The site on this acetyltransferase from Clostridium botulinum sets aromatic and aliphatic side chains right beside hydroxyls and carboxylates. A binder has to cover the greasy parts while giving partners to any polar groups it shuts away from water. Here an 88-residue minibinder meets the site with its second and third helices and a neighboring loop. All structures and effects described come from computational prediction, and none has been confirmed by experiment.

Target sequence: MIQNGKEINVCTTRKTGLSDRKGVEIKEGDEIKYTPDIYNILDNAETYIYKVHYGIGTFDSGNYQYVGFYLEDEDGNTDGNSSILFETDLIEIIKRS

Starting binder sequence: SFVDRQVERLREFSERHAEDITEQLFVLALGRAVAAVAAVAEPEGDEGKRREKYRVIADHLRNMLERAPLDPDQKELLREVIAIVEAQ

Each step makes one or two substitutions in the best design so far and is judged against that design.

## Step 1: Leu28 to Ala

The binder's Leu28, in helix 2, rests against the target's Ser83. With alanine there, predicted binding is stronger, and the substitution is carried forward. Ala28 only grazes the serine. Perhaps a branched hydrocarbon is an awkward neighbor for a small hydroxyl side chain, so that giving up the contact is a net gain.

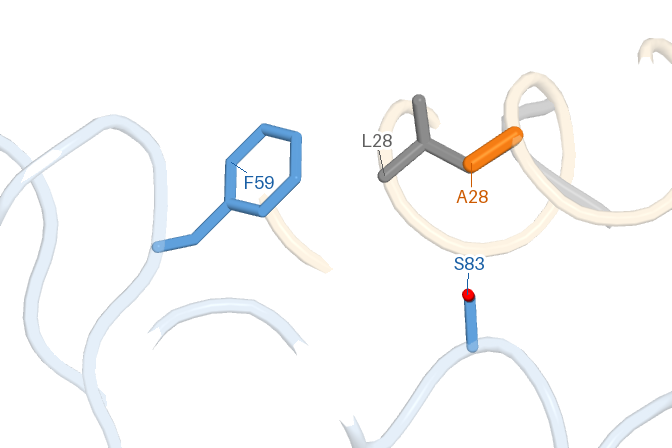
Leu28 to Ala beside the target's Phe59 and Ser83, with the old side chain gray, the new one orange and target residues blue. Only one of the repeated predictions is pictured each time, with dashes for its possible hydrogen bonds; the discussion ignores those that don't recur across predictions.

## Step 2: Ala29 to Asp

Next along helix 2, Ala29 sits against the target's Phe86 and Glu87. The aspartate variant is expected to be a much weaker binder and is dropped. The model cannot place it reliably, so its contacts are unknown, but a carboxylate would plausibly be unwelcome between an aromatic ring and another negative charge.

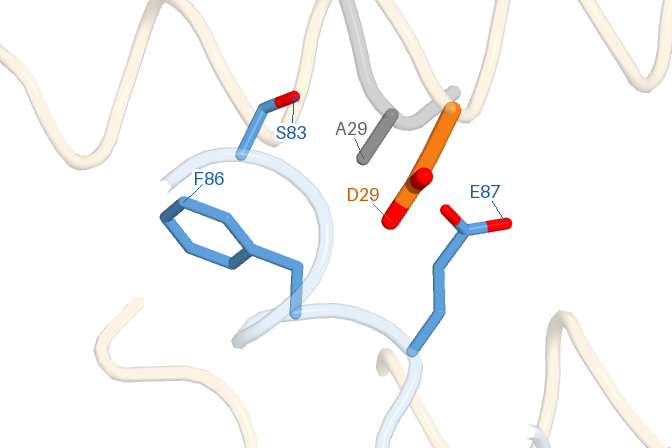
Ala29 to Asp, overlaid on the earlier pose, with the target's Ser83, Phe86 and Glu87.

## Step 3: Thr22 to Arg and Ala68 to Ile

Both binder residues lie near the target's Phe86: Thr22 brushes it from helix 2, and Ala68 leans on it from the loop. Predicted affinity decreases sharply, and the pair is set aside. No dependable complex emerges. Both substitutions add bulk near the ring and one adds charge, but this step cannot separate their effects.

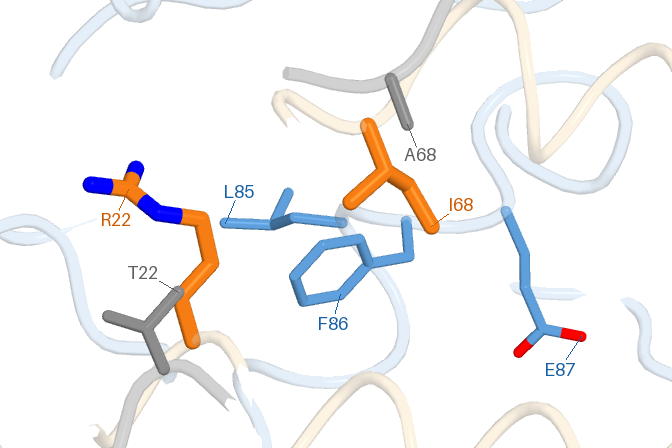
Thr22 to Arg and Ala68 to Ile, overlaid on the earlier pose, with the target's Leu85, Phe86 and Glu87.

## Step 4: Phe26 to Leu

Phe26, in the binder's helix 2, meets the target's Phe86 ring to ring. Leucine is computed to be highly unfavorable, so phenylalanine stays. Leu26 still reaches Phe86, but the binder's Ala29 loses touch with that ring, while its Leu25 picks up the target's Ser82. The broad aromatic side chain probably seats Phe86 in a way that leucine cannot copy.

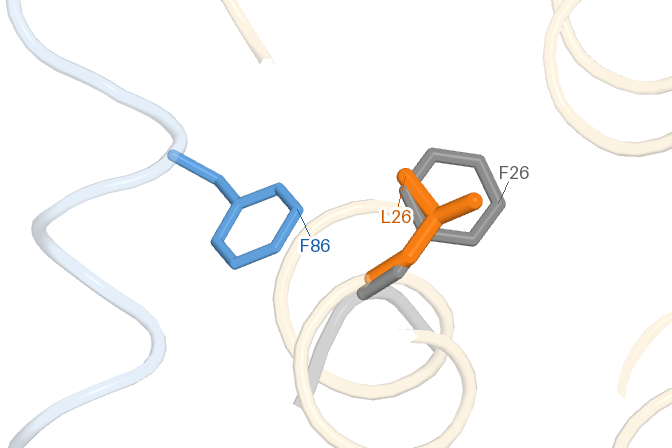
Phe26 to Leu next to the target's Phe86.

## Step 5: Ile21 to Pro and Phe26 to Leu

Ile21, early in helix 2, lies against the target's Phe59 and Tyr66, and Phe26 against its Phe86. Together the substitutions are predicted to weaken binding greatly, and the variant is discarded. Its position on the target is uncertain. Leu26 is costly enough alone to account for this, so we learn little about the proline.

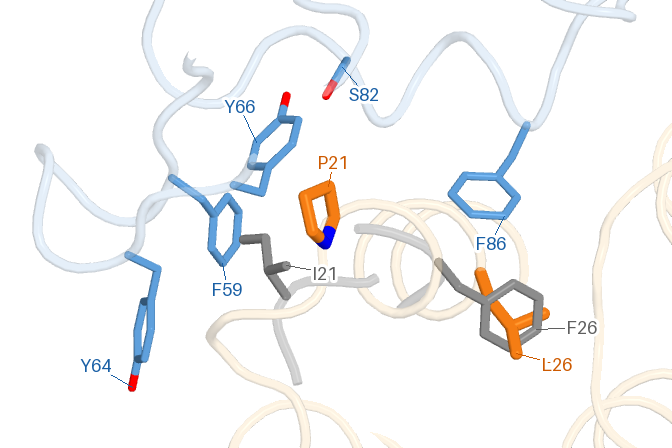
Ile21 to Pro and Phe26 to Leu, overlaid on the earlier pose, with the target's Phe59, Tyr64, Tyr66, Ser82 and Phe86.

## Step 6: Arg32 to Val

From helix 2, Arg32 forms a salt bridge with the target's Glu87 and hydrogen bonds to its Tyr34 and to both the side chain and backbone of its Ser83. Predicted binding is far weaker with valine, and arginine is retained. The model finds no convincing arrangement, likely because a short hydrocarbon can replace none of those polar links.

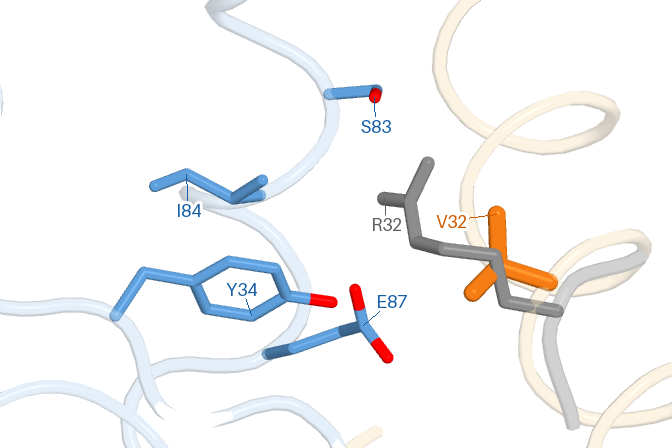
Arg32 to Val, overlaid on the earlier pose, with the target's Tyr34, Ser83, Ile84 and Glu87.

## Step 7: Arg67 to Trp

Arg67, in helix 3, hydrogen bonds to the backbone of the target's loop residues Ser19 and Asp20. Tryptophan brings a steep fall in predicted affinity and is not kept. The resulting pose is unreliable. A bulky, rigid indole may fit poorly where a flexible, positively charged chain can reach toward the loop.

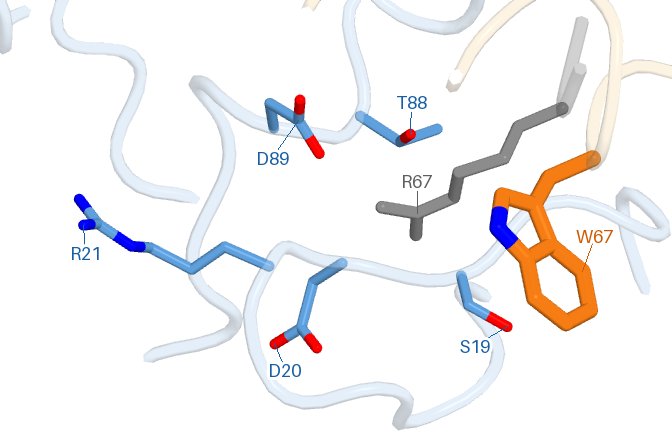
Arg67 to Trp with the target's Ser19, Asp20, Arg21, Thr88 and Asp89.

## Step 8: Met64 to Phe

Also in helix 3, Met64 makes only glancing contact with the target's Phe86 and Glu87. The phenylalanine variant is expected to be a far weaker binder, so methionine remains. With no trustworthy complex to inspect, crowding is only a guess: light contact need not mean there is room for a ring.

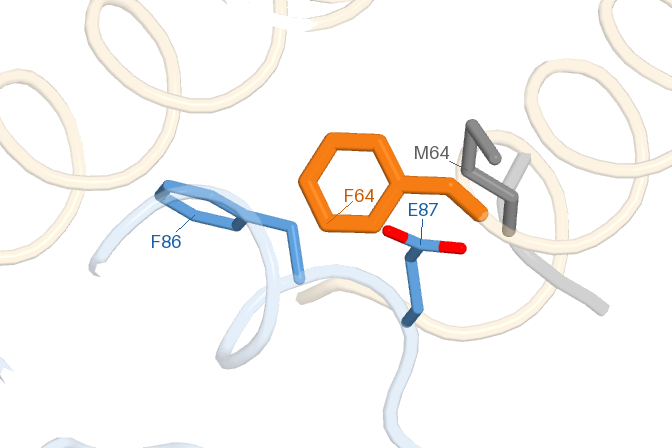
Met64 to Phe near the target's Phe86 and Glu87.

## Step 9: Ile21 to Pro

This time Ile21, the binder's contact with the target's Phe59 and Tyr66, changes alone. Predicted affinity increases, and this becomes the best design so far. Pro21 lies against the target's Tyr64 and Tyr66, and the binder's Leu25 gains contact with Tyr66 too. Proline often sits well against aromatic faces and is tolerated near the start of a helix, which may explain the gain. The result also points to Leu26 as the problem in step 5.

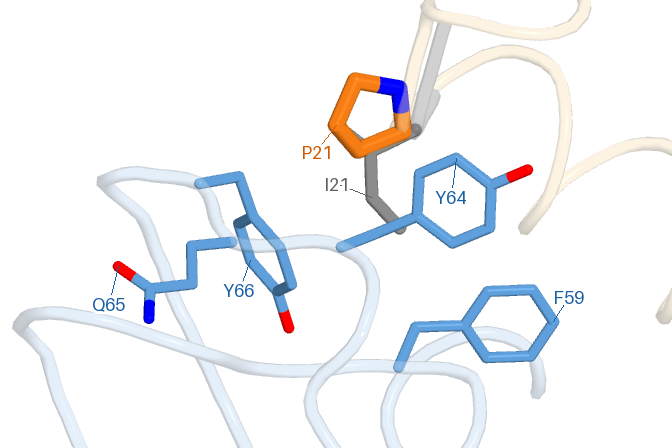
Ile21 to Pro among the target's Phe59, Tyr64, Gln65 and Tyr66.

## Step 10: Ala28 to Gln and Ala68 to Ile

The binder's Ala28 just reaches the target's Ser83, while Ala68 rests on the target's Phe86. The pair is computed to be favorable, and both substitutions are carried forward. Gln28 lies against Ser83 and hydrogen bonds to it, which the original leucine side chain could not do. Ile68 spans the target's Phe86 and Thr88, although the binder's Pro69 loses contact with the target's Leu18.

Either substitution, or both, could supply the gain. Since Ile68 is acceptable here, Arg22 becomes the likelier cause of the loss in step 3, though the surrounding sequence differs.

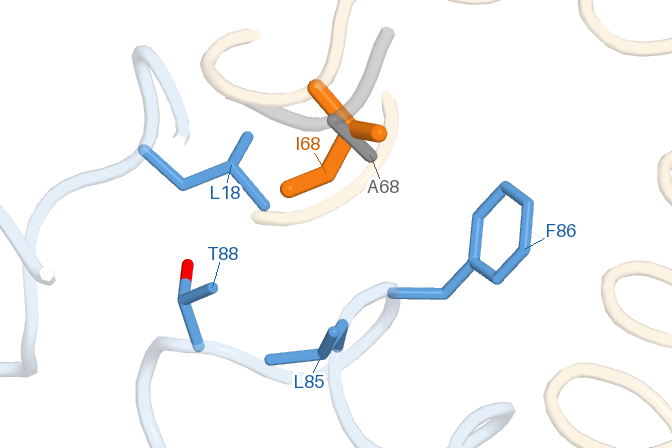
Ala68 to Ile with the target's Leu18, Leu85, Phe86 and Thr88.

## Step 11: Ala29 to Tyr and Arg32 to Gln

Ala29 is tucked against the target's Phe86 and Glu87, and Arg32 ties together its Tyr34, Ser83 and Glu87. Predicted binding is much weaker, and neither substitution is adopted. The model cannot settle on a complex. Tyrosine may be too large for the space, and neutral glutamine cannot form the salt bridge; either might be enough.

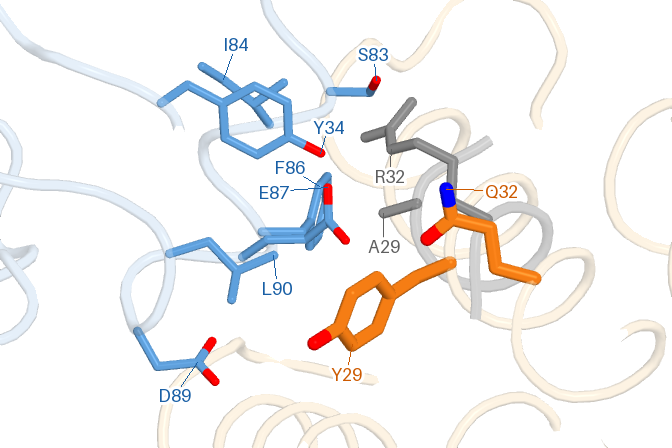
Ala29 to Tyr and Arg32 to Gln, overlaid on the earlier pose, with the target's Tyr34, Ser83, Ile84, Phe86, Glu87, Asp89 and Leu90.

## Step 12: Leu25 to Glu and Phe26 to Leu

In helix 2, Leu25 covers the target's Phe59, Tyr66 and Ser83, and Phe26 adjoins its Phe86. This combination is computed to be strongly unfavorable and is dropped. Its placement is doubtful. Burying a glutamate against aromatic rings would probably be costly, but Leu26 is already a liability, so the glutamate's share is unknown.

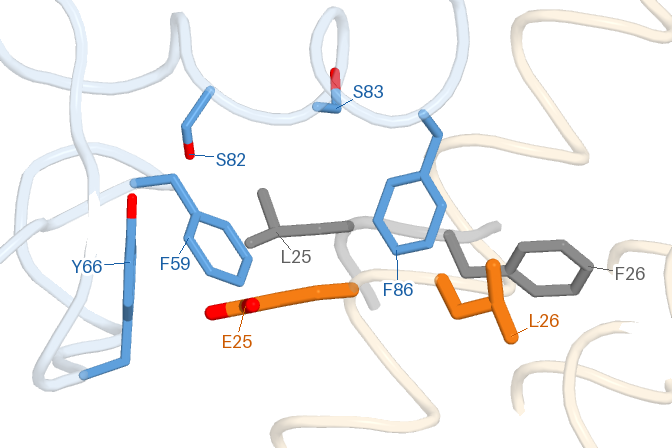
Leu25 to Glu and Phe26 to Leu, overlaid on the earlier pose, with the target's Phe59, Tyr66, Ser82, Ser83 and Phe86.

## Step 13: Arg32 to Lys

Lysine keeps the positive charge with which Arg32 meets the target's Glu87, next to its hydrogen bonds to the target's Tyr34 and Ser83. The substitution is predicted to weaken binding severely, and arginine stays. No reliable pose results. Charge alone appears insufficient: arginine's flat guanidinium can donate hydrogen bonds across a span that lysine's single amino group cannot cover.

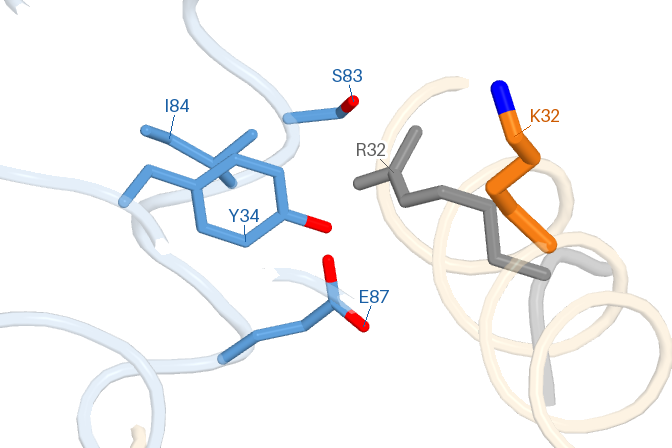
Arg32 to Lys, overlaid on the earlier pose, with the target's Tyr34, Ser83, Ile84 and Glu87.

## Step 14: Arg32 to Ser

Here a small hydroxyl side chain replaces the arginine that links the target's Tyr34, Ser83 and Glu87. Predicted affinity decreases greatly, and the variant is set aside. Again the complex is poorly defined. Serine is presumably too short to bridge these partners, and like valine, glutamine and lysine, it lacks the guanidinium.

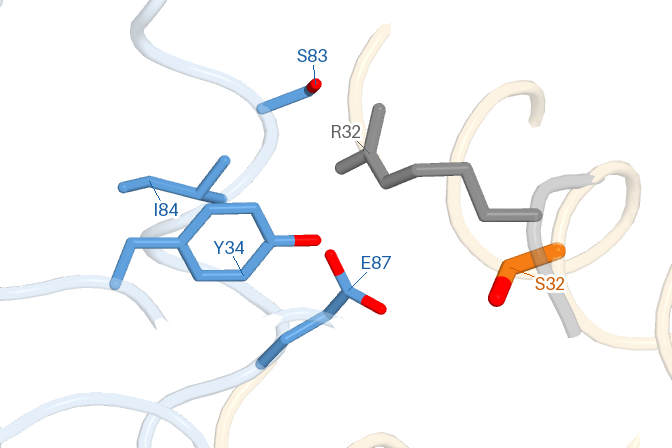
Arg32 to Ser, overlaid on the earlier pose, with the target's Tyr34, Ser83, Ile84 and Glu87.

## Step 15: Leu70 to Phe

From the binder's loop, Leu70 presses against the target's Phe86. With phenylalanine, the design is expected to be a much weaker binder, so leucine is kept. Phe70 still touches Phe86, but along helix 2, Pro21, Gln28 and Ala29 lose contact with the target's Tyr64, Ser83 and Glu87, respectively. The larger ring may nudge the whole binder out of register.

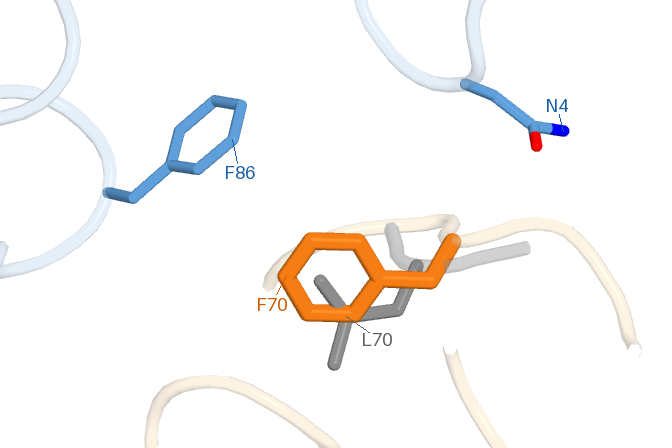
Leu70 to Phe with the target's Asn4 and Phe86.

## Step 16: Arg67 to Lys

Arg67 supplies the binder's hydrogen bonds to the backbone of the target's Ser19 and Asp20. Predicted binding is essentially unchanged with lysine, and the best design so far stands. Lys67 gives up those bonds and only skims the target's Leu18 and Thr88. The bonds therefore seem dispensable, and tryptophan's large penalty more likely reflects its bulk or lack of charge.

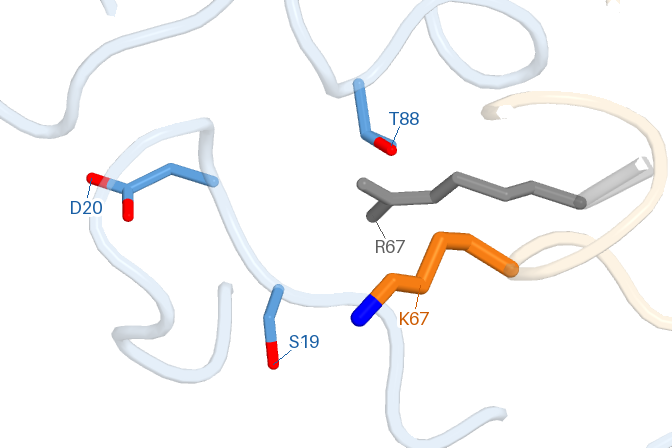
Arg67 to Lys with the target's Ser19, Asp20 and Thr88.

## What this target wants

The best design overall comes from step 10 and differs from the start by Ile21 to Pro, Leu28 to Gln and Ala68 to Ile. Its predicted binding is far stronger than the starting design's, and its interface is modelled with confidence.

Final binder sequence: SFVDRQVERLREFSERHAEDPTEQLFVQALGRAVAAVAAVAEPEGDEGKRREKYRVIADHLRNMLERIPLDPDQKELLREVIAIVEAQ

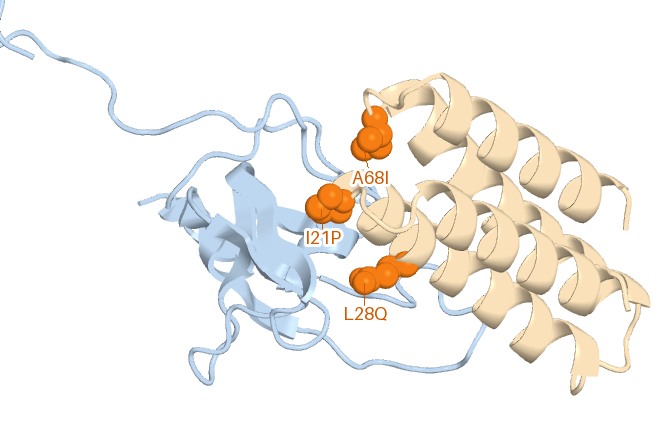
The final complex, with the target pale blue, the binder pale orange and the side chains that differ from the start as orange spheres.

The predictions favor a closely fitted nonpolar collar around the target's Phe86, made of the binder's Phe26, Ala29, Met64, Ile68 and Leu70. They also favor Pro21 at the aromatic patch formed by the target's Phe59, Tyr64 and Tyr66, with Leu25 alongside. Opposite the target's Ser83, alanine at binder position 28 is preferred to leucine, and glutamine offers a hydrogen bond, though it is tested only together with Ile68.

The main polar anchor appears to be the binder's Arg32, which engages the target's Tyr34, Ser83 and Glu87. Position 67 accepts either arginine or lysine. In helix 3, Lys53, Val56 and Ile57 meet the target's Ile41, and His60 hydrogen bonds to its Glu87 and Asp89, but these positions are untested.

The predictions argue against replacing the binder's Arg32 even with lysine, shrinking Phe26 to leucine, putting an acid at position 29, or adding aromatic bulk at positions 64, 67 or 70.